The target was an HTH HARE-type domain-containing protein from bacteria.

Target sequence: MSRPAVLEQDPGAWMADAIDYIVRRANAVGTVTADDLRRDLPEPHHPNAVGRAFGIASSRNLITKVRPVNSTTRSRHGGGSWAWGLHESQMVRAA

Starting nanobody, numbered sequentially along the chain: DVQLVESGGGLVQPGGSLRLSCAASGFTFSDYKMSWFRQAPGKEREFIGAITALVGMTYYADSEKGRFTISRDNSKNTLYLQMNSLRPEDTAVYYCAASTQSNLKRISGYQYWGQGTLVTVSS

Computed backbone of the complex, before any changes:
């Protein structure tokens, strides 16, 4: 058998992990970007999934925009990306 | 010394409900994705669903039809499985498992396992 192992991705499982990653990284590092997510998680089945993950996290008041950043994707649409931080409602005192 | 201890199993009639608990100790519970698996007699251990560590997003096996609900309480270091509309084919040993890894449906991706609690659905 010469085919690589079947890569199975459940879109719902990916989205759940992505939202948790976004909040976890914002908490640990201070900010999180789409490029961080693309680097650290498997590539999603749908091209819009990364943006949707940030949208869902934002709509739930888990994260908020901090500053614009340029994306490092190969797309010519490098502008309009953001660094996101924890929403104030989610902030944990530094111990 | 990591421990995961399932409880709440027992004998229930078809159509009934049970709530399973998994008490965790020996690790930072809020850093771990938690999952439920089950193993029916003579069958392979199968994934039921999982819940993420921080935000608590859930996802379930494709075969799950909405009868089971996973939840967690990080303040009590406890994972739950609510099972409704139980059927004889749900008879199995139910296991909780913990992992820090992403996107896991396979048993090989979990670092810690409980010893299981038996659920028997029979009239």
């Amino acid at each position: 058998m010469s085919r690589p192992a079947v890569l199975e991705q459940d879109p719902g499982a990916w989205m759940a992990d992505a939202i948790d990653y976004i909040v976890r990284r914002a908490n640990a590092v201070g900010t999180v970007t789409a490029d961080d997510l693309r680097r650290d998680l498997p590539e999603p089945h749908h091209p819009n999934a990364v943006g949707r993950a940030f949208g869902i996290a934002s709509s739930r008041n888990l994260i908020t925009k901090v500053r614009p950043v340029n994306s490092t994707t190969r797309s010519r649409h490098g502008g309009g990306s953001w660094a996101w931080g924890l929403h104030e409602s989610q902030m944990v005192r530094a111990a | 010394d990591v421990q995961l201890v399932e409880s709440g199993g027992g004998l229930v009639q078809p159509g009934g409900s049970l709530r399973l608990s998994c008490a965790a100790s020996g690790f930072t519970f809020s850093d771990y994705k938690m999952s439920w698996f089950r193993q029916a007699p003579g069958k392979e251990r199968e994934f039921i669903g999982a819940i993420t560590a921080l935000v608590g997003m859930t996802y379930y096996a494709d075969s799950e039809k909405g009868r089971f609900t996973i939840s967690r309480d990080n303040s009590k270091n406890t994972l739950y499985l609510q099972m409704n509309s139980l059927r004889p084919e749900d008879t199995a040993v139910y296991y909780c498992a913990a992992s820090t890894q992403s996107n896991l449906k396979r048993i090989s991706g979990y670092q810690y396992w409980g010893q299981g609690t038996l659920v028997t659905v029979s009239s």

All structures and binding outcomes described here were predicted by computation, and none was measured in an assay.

## Candidate 1: L54I

We begin in the binder's CDR2 with L54I. Leu54 lay against target Val23 and Arg24, with a backbone hydrogen bond to target Asp20.

This candidate ranked higher than the starting design and became the reference, the design on which further substitutions were made and judged. Ile54 kept those contacts and also rested against Asp20, although binder Asp31 lost its salt bridge to Arg24. Branching nearer the backbone may have fitted this helix more snugly than leucine did.

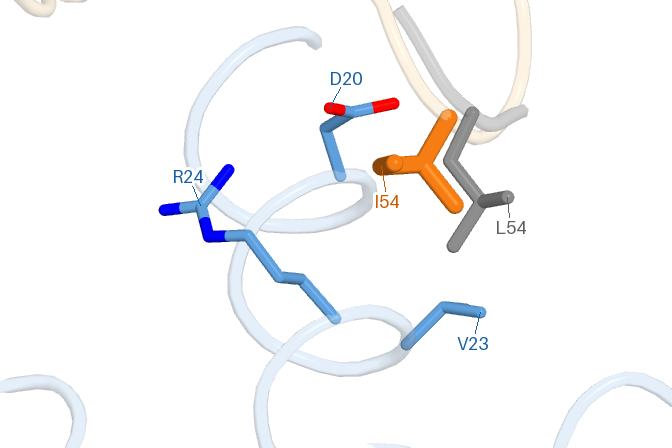
L54I beside target Asp20, Val23 and Arg24, with the old side chain in gray, the new one in orange and target residues in blue. Each close-up shows one of several predicted models, with close polar atoms joined by dashes; the text counts only contacts that most of the models share.

## Candidate 2: Y59R

Y59R replaced a CDR2 tyrosine that covered target Ala13 and Ala16.

It ranked far lower than the reference, and the binder could not be placed reliably. Those alanines offer a small nonpolar surface, which probably suited an aromatic ring better than a flexible, charged chain.

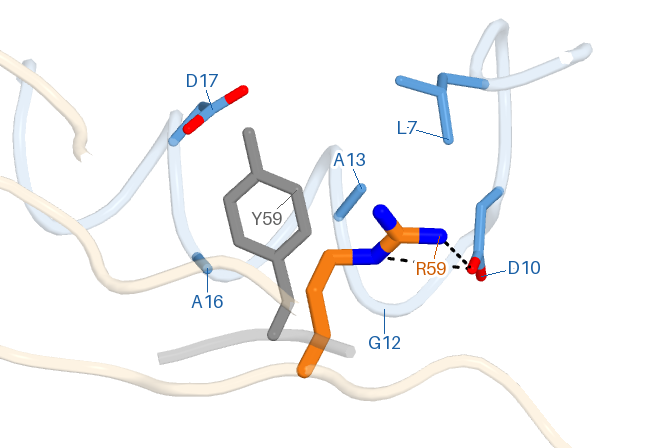
Y59R with target Leu7, Asp10, Gly12, Ala13, Ala16 and Asp17.

## Candidate 3: M57L

Next came M57L, at a CDR2 methionine touching target Ala16, Ile19 and Arg60.

The candidate ranked higher, so the reference now carried L54I+M57L. The binder shifted: Leu57 held on to Ala16 and Ile19 but left Arg60, while binder Tyr59 reached target Gly12. Leucine is less flexible than methionine and may have settled onto this hydrophobic patch at a smaller cost.

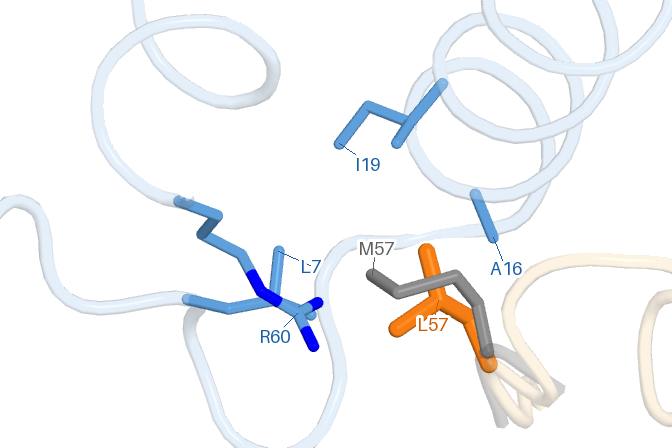
M57L among target Leu7, Ala16, Ile19 and Arg60.

## Candidate 4: K33L

In CDR1, K33L changed a lysine that formed a salt bridge with target Asp17.

The result ranked far lower, with no dependable model of the complex. Leucine cannot pair with a carboxylate, so the likely cause was the loss of a charge pair that helped position the binder.

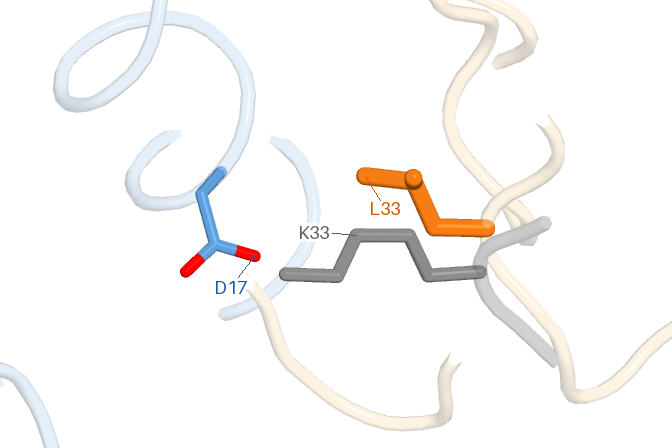
K33L facing target Asp17.

## Candidate 5: G56R

G56R put a long, charged side chain on Gly56 of CDR2, which only grazed target Asp20.

This one ranked lower. Arg56 engaged Asp20 no more than glycine had, the binder moved, and binder Ser102 lost touch with target Asp17. The loop may have relied on glycine's backbone freedom to make its turn.

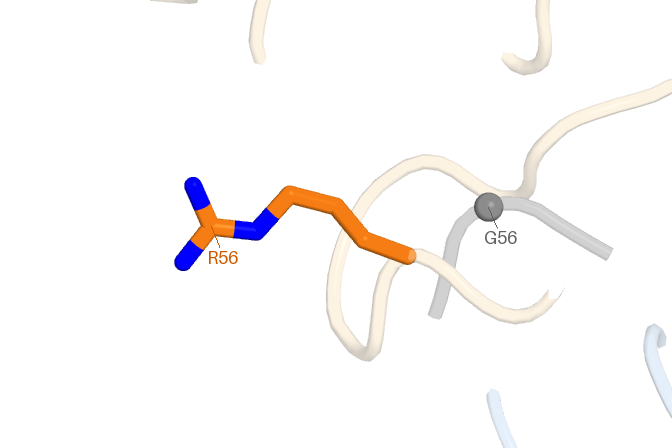
G56R, with no target residue near enough to be drawn.

## Candidate 6: L57Y

With L57Y, an aromatic ring replaced the binder leucine that sat on target Ala16 and Ile19.

It ranked far lower than the reference. Tyr57 kept both contacts and even hydrogen-bonded to target Arg60. However, the binder shifted, its Val55 no longer nestled against target Asp20 and Val23, and its Tyr59 left target Gly12. Making room for the ring apparently cost the neighbors more than the new bond returned.

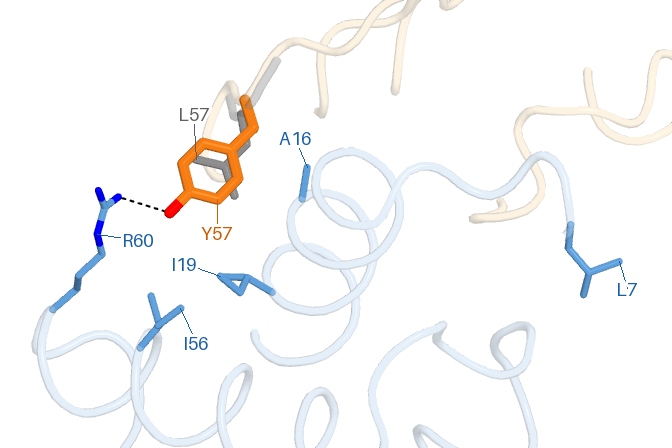
L57Y with target Leu7, Ala16, Ile19, Ile56 and Arg60.

## Candidate 7: V55Y

V55Y enlarged a CDR2 valine that fitted against target Asp20, Val23 and Leu62 and made a backbone hydrogen bond to Asp20.

The tyrosine version ranked far lower, and its position on the target was uncertain. The space that held valine was plausibly too small for a ring, which could have pushed the loop backbone away from Asp20.

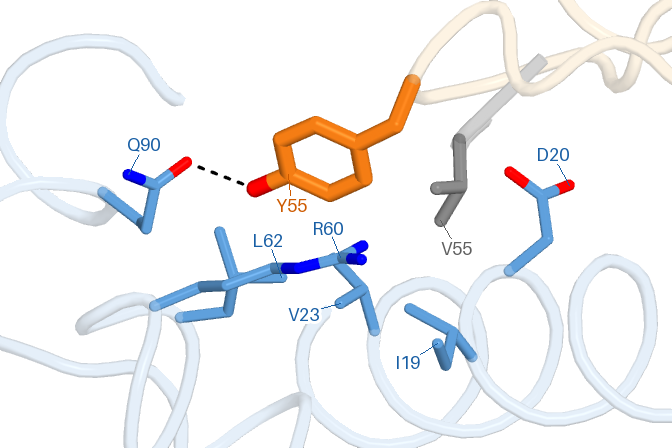
V55Y amid target Ile19, Asp20, Val23, Arg60, Leu62 and Gln90.

## Candidate 8: T52E

T52E altered binder Thr52, which contacted target Ala16 and Asp20 and hydrogen-bonded to the latter.

The candidate ranked far lower and yielded no trustworthy binding arrangement. Glutamate removed the hydroxyl and brought a longer, negative side chain toward target Asp17 and Asp20, so lost bonding, crowding and repulsion could all have contributed.

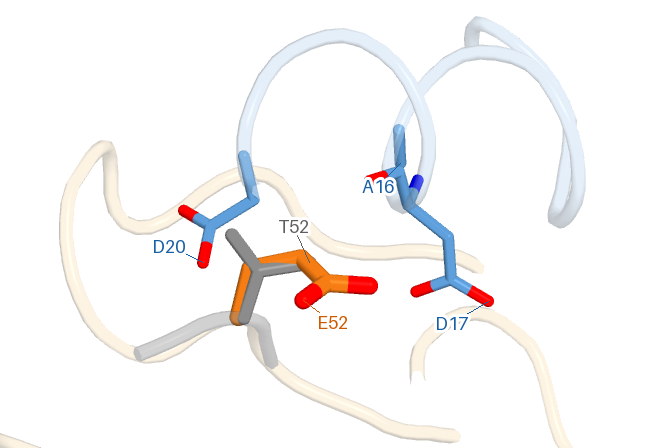
T52E, laid onto the reference's pose, with target Ala16, Asp17 and Asp20.

## Candidate 9: I54W

I54W exchanged the binder isoleucine that leaned on target Asp20, Val23 and Arg24 and had a backbone hydrogen bond to Asp20.

It ranked about level with the reference, and Ile54 stayed. In a shifted pose, Trp54 made backbone hydrogen bonds with target Asp20 and Arg93 and lay across target Val23, Arg24 and Asn27. This position seemed open enough for a large hydrophobic group, though the extra reach brought no net gain.

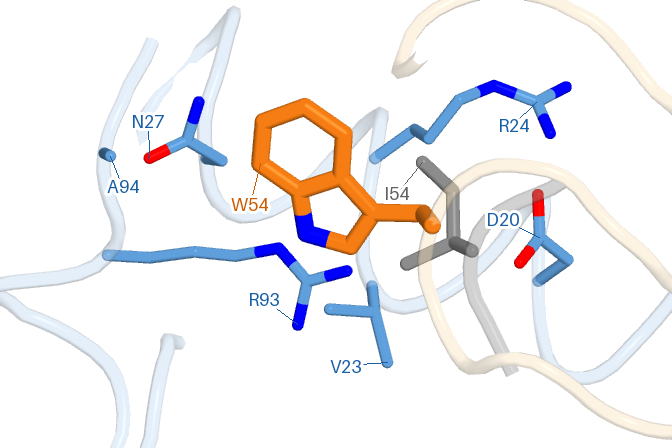
I54W with target Asp20, Val23, Arg24, Asn27, Arg93 and Ala94.

## Candidate 10: A53R

A53R changed a CDR2 alanine whose backbone hydrogen-bonded to target Asp20.

The arginine candidate ranked far lower, and the prediction did not settle on a convincing complex. A positive charge near an aspartate can look attractive, but here its bulk probably disturbed the close approach of the backbone.

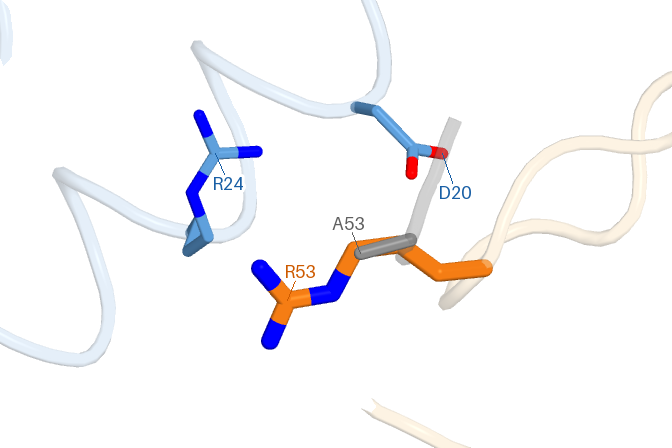
A53R next to target Asp20 and Arg24.

## Candidate 11: T58H

T58H concerned binder Thr58, which had only glancing contact with target Gln9, Asp10 and Pro11.

It ranked far lower. His58 found no lasting partner, and as the binder moved, its Tyr59 lost target Gly12 and its Ser102 lost target Asp17. An indirect effect on the shape of CDR2 is possible, but the contacts hardly explain so large a drop.

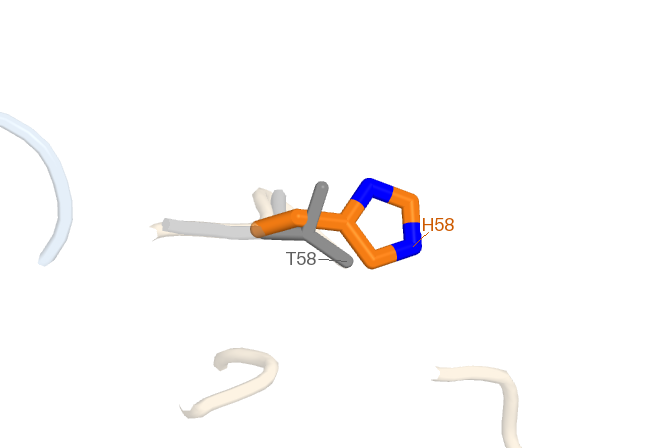
T58H, with the old binder laid onto the new pose and no target residue close enough to draw.

## Candidate 12: L57R

L57R introduced a charge where binder Leu57 covered target Ala16 and Ile19.

Against the reference it ranked far lower, without a reliable placement on the target. Together with the methionine and tyrosine versions, this suggested that the patch preferred a compact aliphatic side chain to a longer, bulkier or charged one.

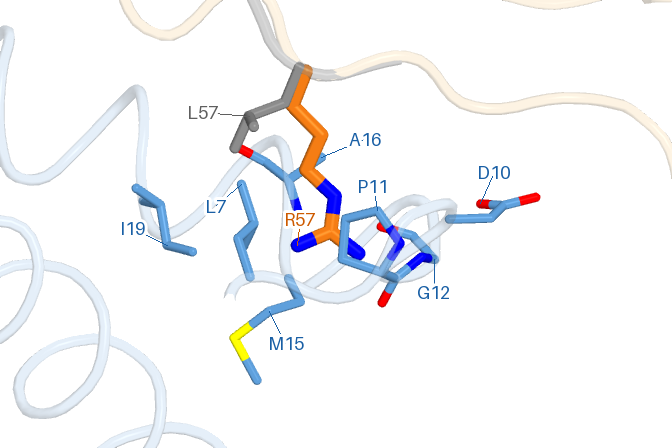
L57R, laid onto the reference's pose, with target Leu7, Asp10, Pro11, Gly12, Met15, Ala16 and Ile19.

## Candidate 13: A53G

A53G removed the methyl group of binder Ala53, a backbone hydrogen-bond partner of target Asp20.

This candidate ranked lower. Gly53 lost that bond and merely brushed target Asp20 and Arg24, and binder Tyr59 left target Gly12. A new salt bridge from binder Lys105 to target Asp10 did not make up the difference. Alanine may have been small enough to fit, unlike arginine, while steadying the backbone better than glycine.

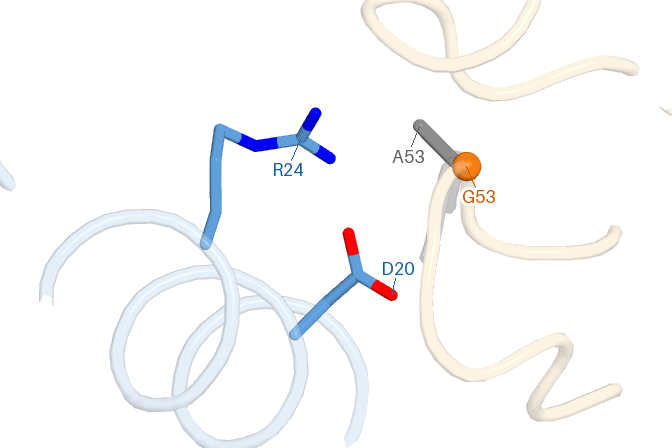
A53G beside target Asp20 and Arg24.

## Candidate 14: T52I

T52I kept the branched shape of binder Thr52, which rested on target Ala16 and Asp20, but removed the hydroxyl available for bonding to Asp20.

The substitution ranked far lower and left the binding geometry unresolved. Since isoleucine is neutral, repulsion could not be the whole story at this position. The hydroxyl, the small size, or both probably mattered.

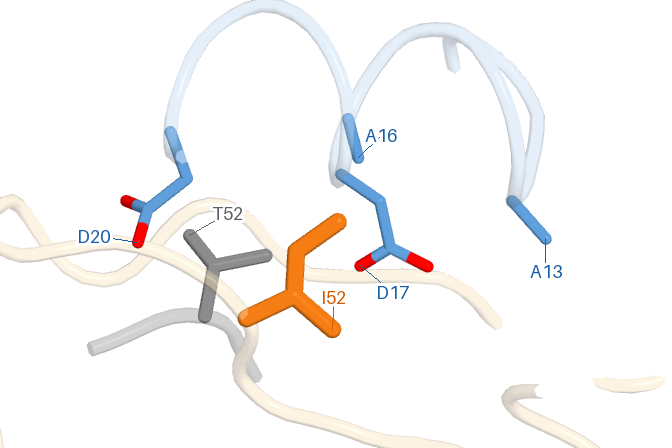
T52I, laid onto the reference's pose, with target Ala13, Ala16, Asp17 and Asp20.

## Candidate 15: T52K

T52K placed a positive charge at the same binder threonine, the one touching target Ala16 and hydrogen-bonding to target Asp20.

It too ranked far lower, with no credible pose. Acidic, hydrophobic and basic replacements had now fared alike, which pointed to a tight site where even a complementary charge could not stand in for a short hydrogen-bond donor.

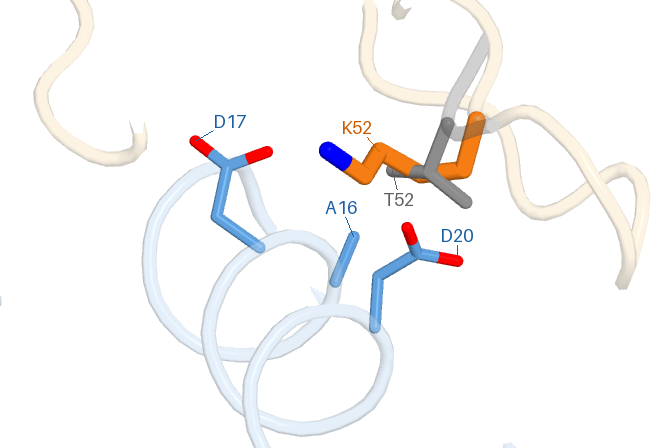
T52K, laid onto the reference's pose, with target Ala16, Asp17 and Asp20.

## Candidate 16: N103W

Over in CDR3, N103W replaced an asparagine that touched target Pro42 and made a backbone hydrogen bond to target Asp17.

The ranking was essentially unchanged, and the reference kept Asn103. Trp103 gave up those contacts to lie against target Tyr21 and Leu41, while binder Asp31 gained a backbone hydrogen bond with target Arg24. The gains and losses appeared to cancel.

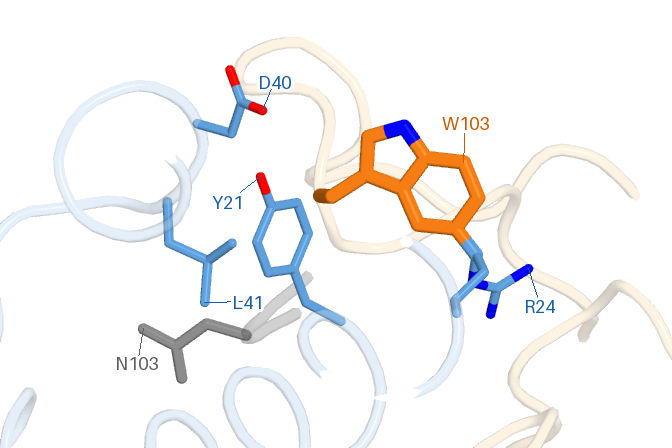
N103W, with the old binder laid onto the new pose, near target Tyr21, Arg24, Asp40 and Leu41.

## Candidate 17: G56N

G56N added a modest polar side chain to binder Gly56, which skimmed target Asp20.

It ranked far lower, although Asn56 had the same marginal contact, so the contacts did not explain the result. A backbone preference for glycine would fit both substitutions here, but would not tell us why asparagine fared worse than arginine.

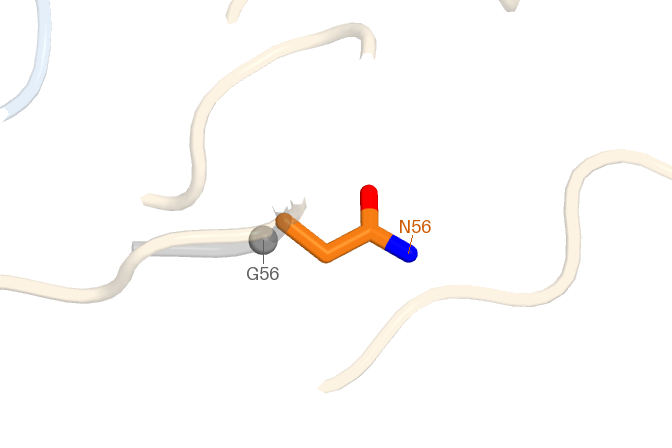
G56N, with no target residue within drawing distance.

## Candidate 18: L104G

L104G stripped the side chain from Leu104 of CDR3, which scarcely met target Asp17.

This candidate ranked higher and became the reference. Gly104 formed a backbone hydrogen bond to Asp17, and binder Lys105 came to rest on target Ala13. Shedding a little-used side chain probably let the loop bend closer to the helix.

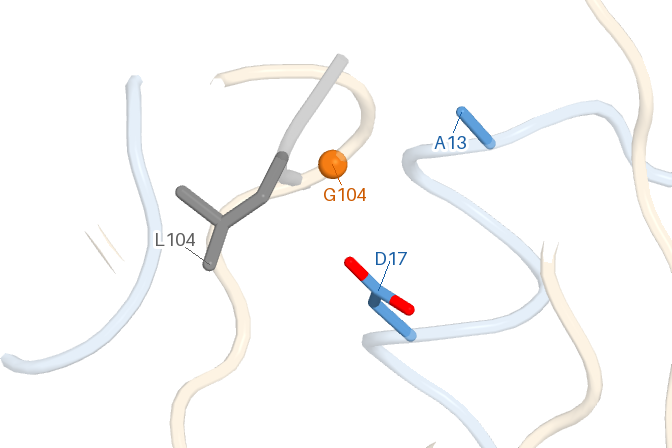
L104G with target Ala13 and Asp17.

## The resulting design and what the target wanted

The best design overall was L54I+M57L+L104G. It ranked far higher than the start, and its interface was predicted with confidence.

Final sequence: DVQLVESGGGLVQPGGSLRLSCAASGFTFSDYKMSWFRQAPGKEREFIGAITAIVGLTYYADSEKGRFTISRDNSKNTLYLQMNSLRPEDTAVYYCAASTQSNGKRISGYQYWGQGTLVTVSS

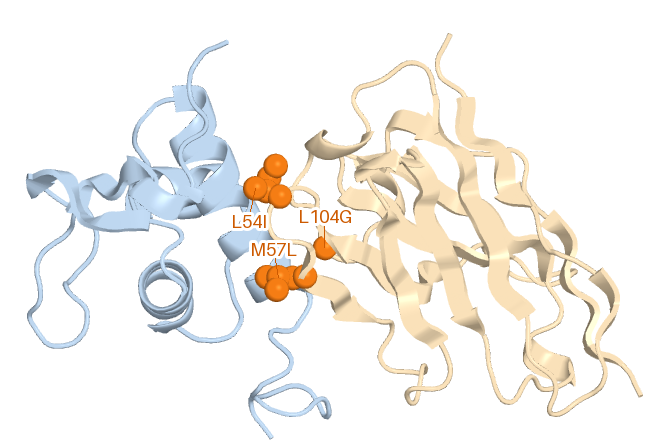
The whole final complex, with the target in pale blue, the binder in pale orange and the L54I+M57L+L104G positions as orange spheres.

The predictions favored a binder organized around two aspartates on a target helix. Asp20 took hydrogen bonds from binder Thr52 and the backbone of Ala53, Ile54 and Val55. Asp17 paired with binder Lys33 and hydrogen-bonded to Tyr59 and the Gly104 backbone. The preferred choices were thus a small hydroxyl side chain at 52, alanine at 53, a positive charge at 33 and glycine at 104.

Around this polar core, the predictions favored closely fitted nonpolar groups: binder Ile54 and Val55 against target Val23, binder Leu57 on target Ala16 and Ile19, and the ring of binder Tyr59 over target Ala13 and Ala16. Binder positions 54 and 103 tolerated tryptophan without benefit.

For predicted binding, the things to avoid were extra bulk at binder positions 52, 53, 55 and 57, arginine over the nonpolar patch, and loss of the Lys33 charge. Binder Gly56 and Thr58 were also best left alone, despite having so little direct contact with the target.